# Designing a minibinder against flagellar assembly protein H

The target was flagellar assembly protein H from Eubacteriales, or possibly one domain of it. Its site was mostly helical, with hydrophobic side chains and small glycines lying among polar and charged residues.

Target sequence: MVLEGFDQEAYEKAMKKEGYEDGYQDGKKEEQERGICGLIHSLKEFDIPKGQILQKLQDTYELTEEEARGCIEKYW

Starting binder, 69 residues: STPRERREVIKDLLRPEAAPLIRKLVRLVSQLKAARRNGESDAVVQSLEQQPRDTIAAIFNVQDQIAGA

Here is the predicted structure of the unmutated complex.
């Protein structure tokens, strides 16, 4: 029916880049950002050294060292 | 499987446990800050200070299990 005129790969790429995937990833990023912020503030309140916080962010959220440092800078 | 691959599988299995602990930690710290603002007794504040410490230890213990694999 629509098989010959339909490019499945192009459709899937468009869906991922156009907004459906972006909307899902935006919600997930917002949830993760709240968790990161809360973790940083709570550990800071209890005088956990930045180095330990840095390591915990990397392990918990699969962040690179640079990304985890950015989060600390942003939310400290 | 390689040791690195085993660590990645274990991290995937343990990360869901960290999320509830982090939410608990944030809630407990909020309760502690409220108690400090309200002028609660030293005994109440000290008890509320211990609960976040225990939760932090649990959070680090989850990560230690990952590192120890």
């Amino acid at each position: 029916m629509v098989l010959e005129g339909f490019d499945q790969e192009a459709y899937e790429k468009a869906m991922k880049k156009e907004g459906y995937e972006d909307g899902y990833q935006d919600g997930k990023k917002e949830e993760q950002e709240r968790g990161i912020c809360g973790l940083i503030h709570s550990l800071k309140e209890f005088d956990i050294p930045k180095g330990q916080i840095l390591q915990k962010l990397q392990d918990t959220y699969e962040l690179t060292e640079e990304e985890a440092r950015g989060c600390i800078e942003k939310y400290w | 499987s390689t040791p690195r691959e085993r660590r990645e599988v274990i991290k995937d299995l343990l990360r869901p446990e960290a999320a509830p602990l982090i939410r608990k930690l944030v809630r407990l710290v909020s309760q502690l800050k409220a108690a400090r603002r309200n002028g609660e007794s030293d005994a109440v504040v000290q008890s509320l200070e211990q609960q976040p410490r225990d939760t932090i230890a649990a959070i680090f213990n989850v990560q230690d299990q990952i590192a120890g694999a």

At the start, binder helix 1 lay against target Gly38, Leu39, Ser42 and Phe46, with salt bridges to target Glu45 and Glu62. Helix 2 met target residues including Leu43, Phe46, Lys56 and Thr60. Nothing was measured; all structures and outcomes here were computed. Each mutant was built from the best design so far, and mutation names always refer to the binder.

## Mutant 1: Arg15Lys

Arg15Lys made predicted binding about the same. On binder helix 1, arginine had rested against target Glu62, formed a salt bridge with it and hydrogen-bonded to the backbone of target Asp59. Lysine kept only the backbone bond, suggesting that the salt bridge was dispensable while the positive charge remained. Arginine was retained.

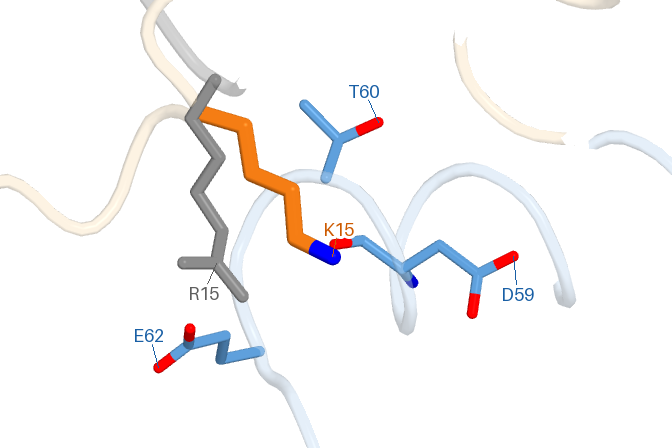
Arg15Lys near target Asp59, Thr60 and Glu62, with the old side chain gray, the new one orange and target residues blue. Throughout, dashed lines are the polar contacts of just the one model drawn; the discussion ignores those that don't recur across predictions.

## Mutant 2: Gln63Tyr

Checked in silico, Gln63Tyr looked like a downgrade. The glutamine on binder helix 2 had touched target Lys56 and Asp59 and hydrogen-bonded to target Thr60. Tyrosine only grazed target Leu39, Thr60 and Tyr61. The binder shifted, gaining contacts near its N terminus while its Ile59 left target Lys56. The rigid ring probably could not reproduce the amide's fit, and glutamine stayed.

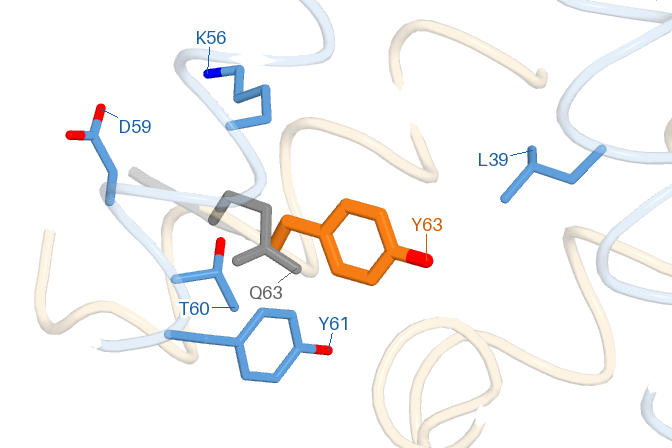
Gln63Tyr with target Leu39, Lys56, Asp59, Thr60 and Tyr61.

## Mutant 3: Ile56Phe and Phe60His

The variant with Ile56Phe and Phe60His lost a great deal of predicted affinity. Both original helix 2 residues had packed against target Leu43, with the isoleucine also reaching target Phe46 and the phenylalanine reaching target Gln52 and Lys56. The mutant could not be placed reliably on the target. Crowding at position 56 or added polarity at position 60 might have disrupted this hydrophobic patch, but the effects were not separated. Neither mutation was kept.

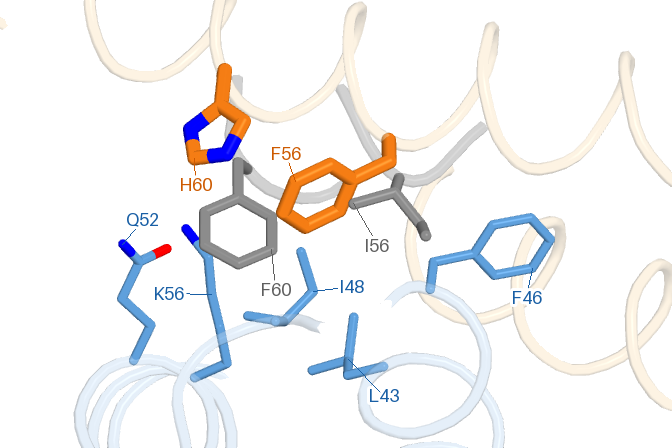
Ile56Phe and Phe60His with target Leu43, Phe46, Ile48, Gln52 and Lys56.

## Mutant 4: Pro52Ser

The Pro52Ser mutant was predicted to bind more strongly than the best design so far. Serine touched target Phe46, as proline had, while binder Phe60 moved its contact from target Gln52 to target Ile48. Proline lacks a backbone amide hydrogen and tends to bend helices, so replacing it may have let helix 2 settle more comfortably against the hydrophobic surface. Pro52Ser was carried forward.

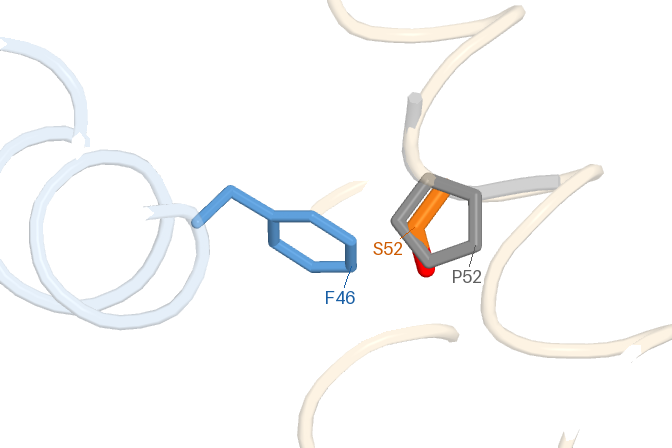
Pro52Ser beside target Phe46.

## Mutant 5: Ile22Met

After Ile22Met, modelled binding to the target was reduced. Isoleucine on binder helix 1 had contacted target Leu39, and the longer methionine also reached target Lys56 and Thr60. Meanwhile, binder Phe60 regained target Gln52 but lost target Leu43. The extra reach may have disturbed neighboring hydrophobic packing, and a flexible side chain generally costs more to immobilize. Isoleucine stayed.

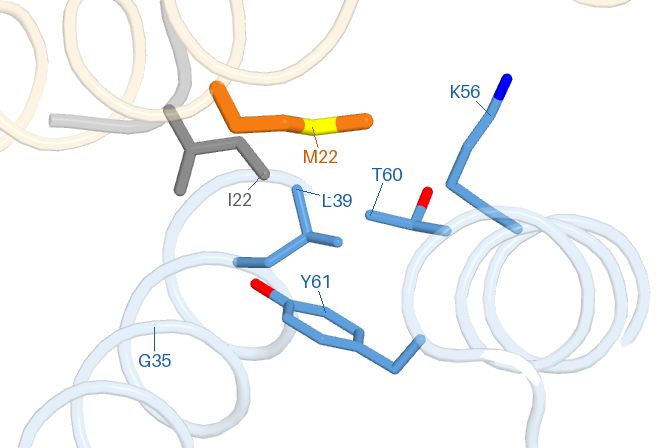
Ile22Met with target Gly35, Leu39, Lys56, Thr60 and Tyr61.

## Mutant 6: Val26Thr

Carrying Val26Thr, the binder was expected to attach more firmly. Both side chains sat on helix 1 against target Gly38, and binder Ile22 now also touched target Gly35. Glycines leave a helix backbone exposed, and threonine, shaped like valine but more polar, may have suited that surface better, although no new hydrogen bond appeared. Val26Thr joined Pro52Ser in the best design so far.

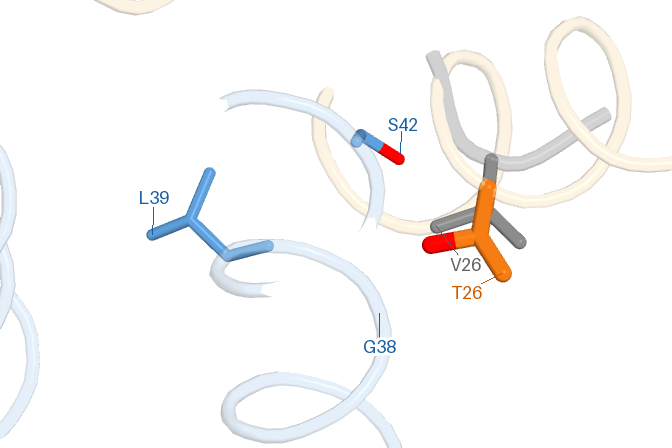
Val26Thr with target Gly38, Leu39 and Ser42.

## Mutant 7: Gln46Ser

Gln46Ser made no appreciable difference to computed binding. Neither glutamine nor serine at this helix 2 position had a lasting contact with the target, so exchanging one polar side chain for another presumably mattered little. The mutation was not adopted.

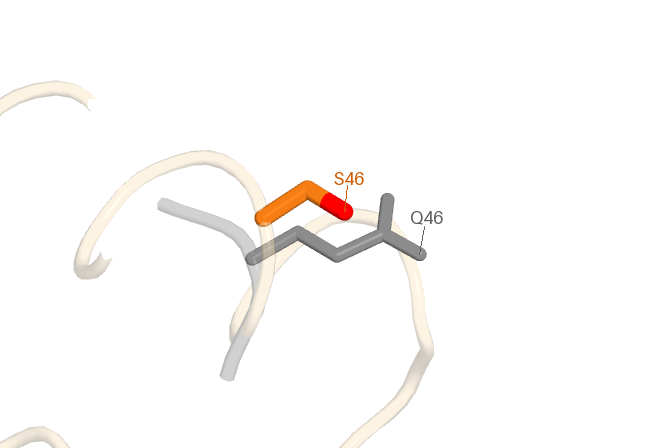
Gln46Ser, with no target residue close enough to draw.

## Mutant 8: Gln63Met

In the model, Gln63Met looked like a step down. Methionine packed against target Lys56 and Thr60 but gave up glutamine's hydrogen bond to the latter. The binder shifted and gained some helix 2 contacts, while its Arg15 lost the salt bridge to target Glu62 and its Thr26 left target Gly38. Together with the tyrosine result, this suggested that the amide helped to position the binder. Glutamine was retained.

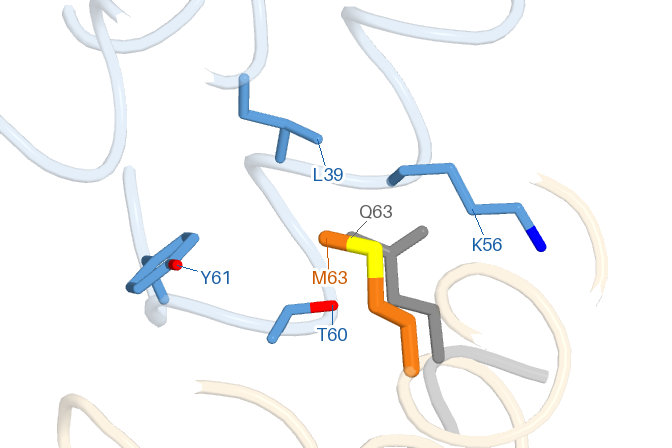
Gln63Met with target Leu39, Lys56, Thr60 and Tyr61.

## Mutant 9: Pro20Gly and Asn61Ala

The variant with Pro20Gly and Asn61Ala gained predicted affinity. Neither position, on helices 1 and 2 respectively, touched the target consistently before or after, so contacts did not explain the gain. Removing proline might have eased backbone strain, and alanine favors helices more than asparagine does, but neither mutation could be credited alone. Both were carried forward.

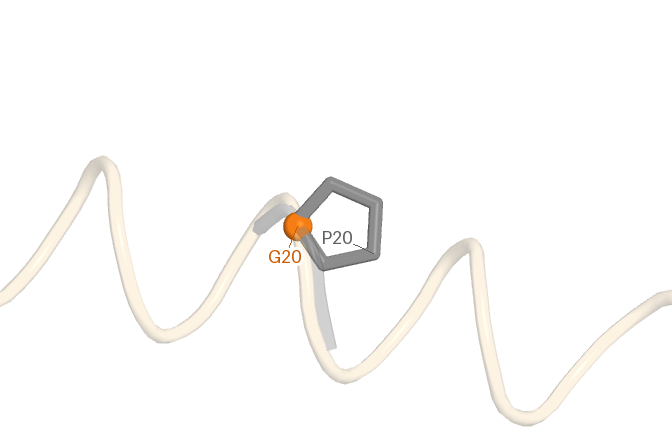
Pro20Gly, with no target residue near enough to show.

## Mutant 10: Val9Ala and Gln46Ser

With Val9Ala and Gln46Ser, the binder was computed to bind about as strongly as the best design so far. Position 9 on its first helix and position 46 on its second made no persistent target contact in either form. Shortening them apparently removed nothing the interface needed, and neither mutation was kept.

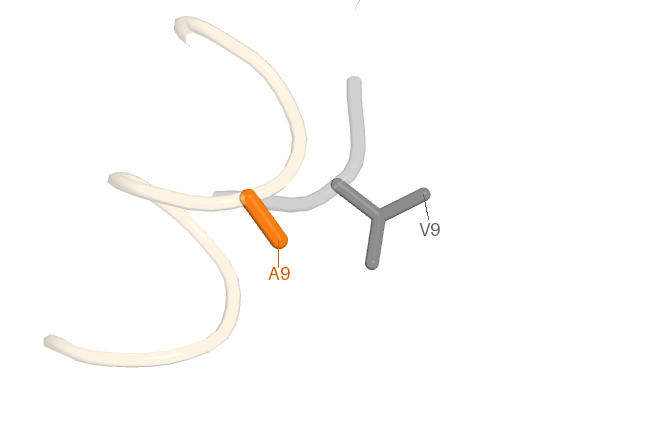
Val9Ala, with no target residue within drawing distance.

## Mutant 11: Ala18Gly and Ile66Val

After Ala18Gly and Ile66Val, predicted binding was greatly reduced. Binder position 18, on helix 1, had no stable target contact either way. On helix 2, Ile66 had brushed target Asp59, which valine no longer did. New hydrogen bonds formed elsewhere, but binder Arg15, Phe60 and Gln63 lost packing against target Glu62, Ile48 and Lys56, respectively. Glycine may have loosened the helix, though this mutant alone could not apportion the loss. Both mutations were discarded.

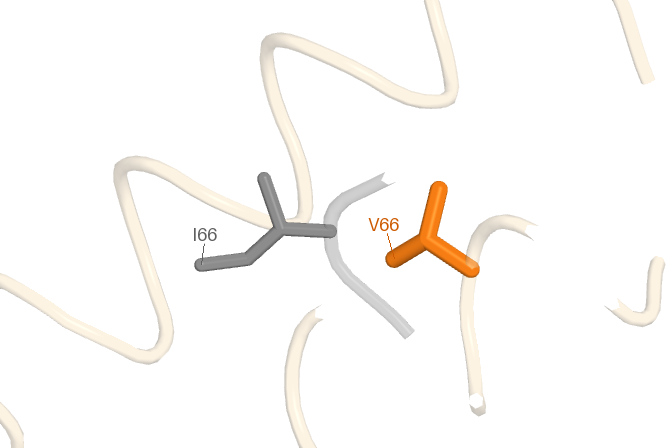
Ile66Val, with the old binder laid onto the new pose and no target residue close enough to draw.

## Mutant 12: Ile22Met and Leu25Val

Carrying Ile22Met and Leu25Val on helix 1, the binder was expected to attach far less firmly. Methionine again reached target Leu39, Lys56 and Thr60, but lacked isoleucine's contact with target Gly35. Leucine had rested against target Ser42, whereas valine only skimmed that residue and target Leu39. Ile22Met alone had cost less in an earlier design, hinting that valine, a poorer helix former, added to the loss. Neither was kept.

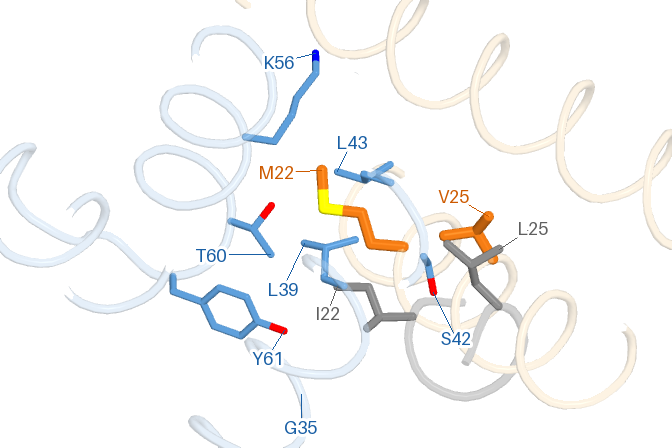
Ile22Met and Leu25Val with target residues including Gly35, Leu39, Ser42, Lys56 and Thr60.

## Mutant 13: Ile66Val

Ile66Val alone made predicted binding weaker. The faint contact with target Asp59 disappeared, binder Arg15 and Phe60 lost packing against target Glu62 and Ile48, and binder Gln63 lost its hydrogen bond to target Thr60. Isoleucine may therefore have supported the interface indirectly, and it was retained. The larger loss in mutant 11 suggested that Ala18Gly had done further harm there.

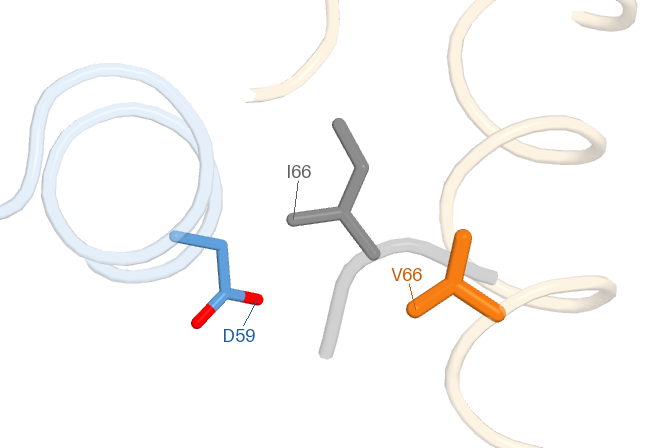
Ile66Val beside target Asp59.

## Mutant 14: Glu49Trp

Checked computationally, Glu49Trp looked like an even trade. Glutamate on binder helix 2 had scarcely reached target Phe46, whereas tryptophan packed against it. Binder Arg15 also gained a hydrogen bond to the backbone of target Thr60. These added contacts brought no clear benefit, for reasons that were not apparent, and glutamate stayed.

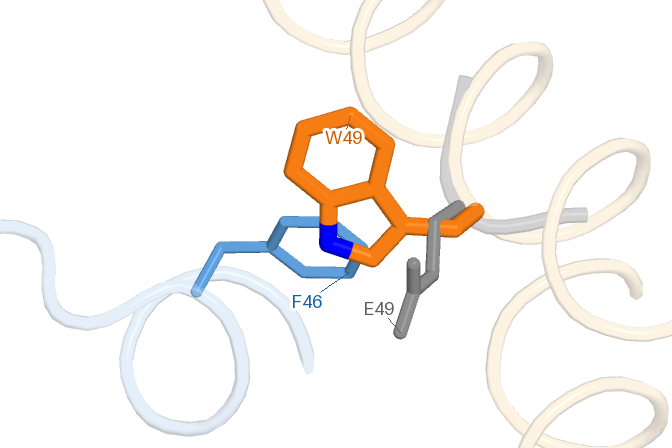
Glu49Trp beside target Phe46.

## Mutant 15: Gln46Ser

The Gln46Ser variant, now built on the design containing Gly20 and Ala61, roughly kept its predicted affinity. As before, neither side chain at this helix 2 position engaged the target steadily. The best design so far was unchanged.

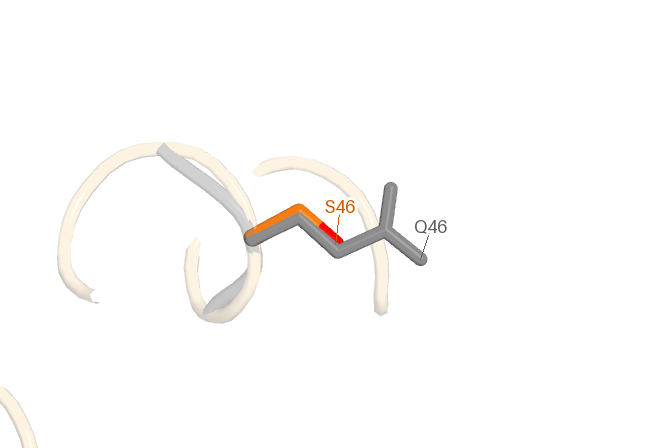
Gln46Ser, with no target residue near enough to appear.

## Mutant 16: Ile22Ser and Arg53Thr

With Ile22Ser and Arg53Thr, the binder was predicted to bind far more weakly than the best design so far. On helix 1, isoleucine's packing against target Gly35 and Leu39 gave way to glancing contacts with target Leu39, Thr60 and Tyr61. On helix 2, threonine preserved arginine's contact with target Phe46. Lost hydrophobic packing at position 22 was a plausible cause, but neither mutation was tested alone. Both were dropped.

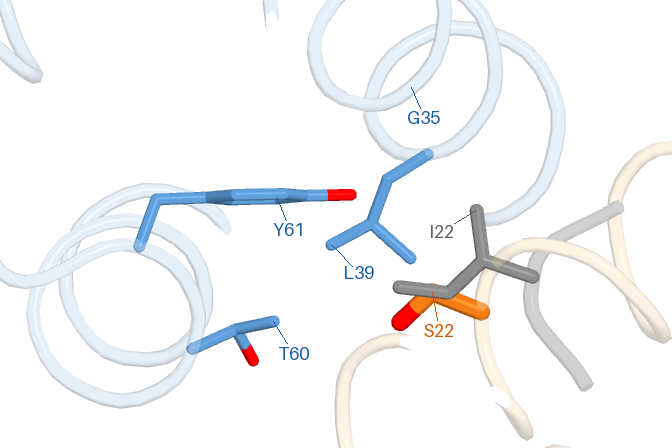
Ile22Ser with target Gly35, Leu39, Thr60 and Tyr61.

## Mutant 17: Gln63Trp

After Gln63Trp, computed binding to the target was sharply reduced. Tryptophan lay against target Leu39, Lys56 and Thr60 without glutamine's hydrogen bond, and binder Thr26 lost touch with target Gly38. Tyrosine, methionine and tryptophan had all forfeited the bond to target Thr60, suggesting that hydrophobic bulk could not replace a well-placed polar group. Glutamine stayed.

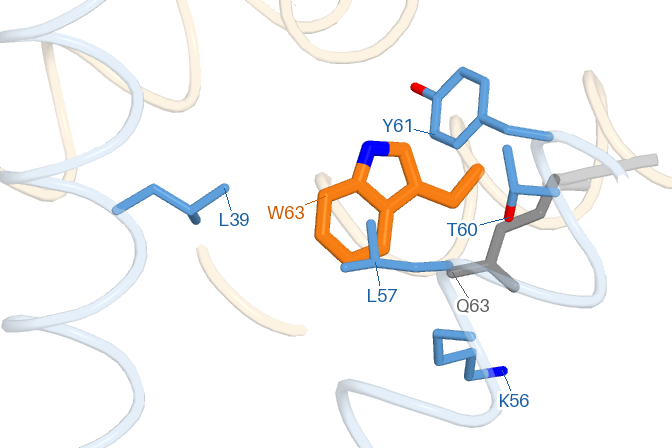
Gln63Trp with target Leu39, Lys56, Leu57, Thr60 and Tyr61.

## Mutant 18: Leu25Ser

Carrying Leu25Ser, the binder was expected to attach with about equal firmness. Leucine's packing against target Ser42 was replaced by a hydrogen bond, while farther along helix 1, binder Val29 and Lys33 lost packing against target Phe46 and Glu45. The new bond, which a valine side chain could not have offered, may have offset these losses. Leucine was retained.

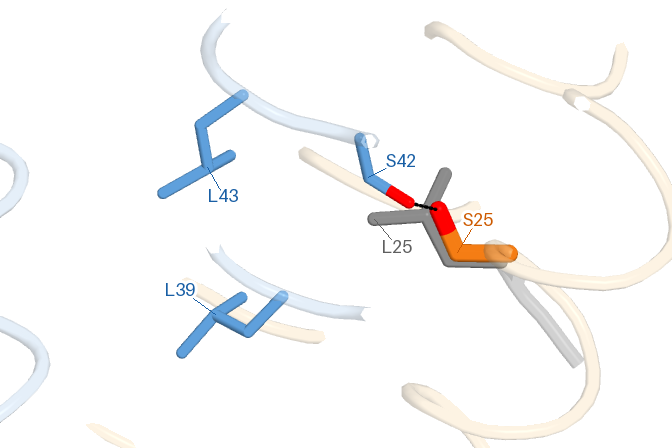
Leu25Ser with target Leu39, Ser42 and Leu43.

## The final design and what the target wants

The best design overall was mutant 9, which combined Pro20Gly, Val26Thr, Pro52Ser and Asn61Ala. Its predicted binding was far better than that of the starting design, and its interface was modelled with confidence.

Final sequence: STPRERREVIKDLLRPEAAGLIRKLTRLVSQLKAARRNGESDAVVQSLEQQSRDTIAAIFAVQDQIAGA

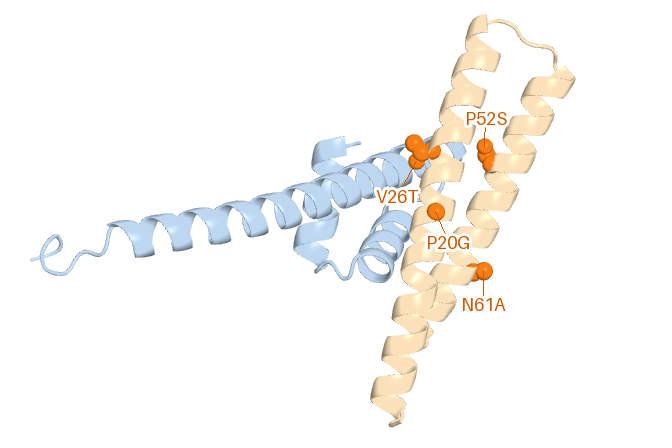
The final complex, with the target pale blue, the binder pale orange and side chains that differ from the start as orange spheres.

The predictions favored a closely fitted hydrophobic center, with binder Val29, Leu32, Ile56 and Phe60 covering the patch formed by target Leu43, Phe46 and Ile48. Against target Gly35 and Leu39, they preferred isoleucine to the longer methionine at binder position 22, and against target Gly38, threonine to valine at position 26. Binder position 25 accepted either leucine or a hydrogen-bonding serine opposite target Ser42.

Around this center, the favored design used polar partners. Binder Gln63 hydrogen-bonded to target Thr60, binder Arg15 paired with target Glu62, binder Lys33 and Arg36 with target Glu45, and binder Asp64 with target Lys56. Lysine also served at position 15.

The predictions further favored serine over proline at binder position 52, and binder Gly20 with Ala61 as a pair. They argued against large hydrophobic or aromatic replacements for binder Gln63, against combining Ile56Phe with Phe60His or Ile22Ser with Arg53Thr, and against shortening binder Ile66, however lightly it touched the target.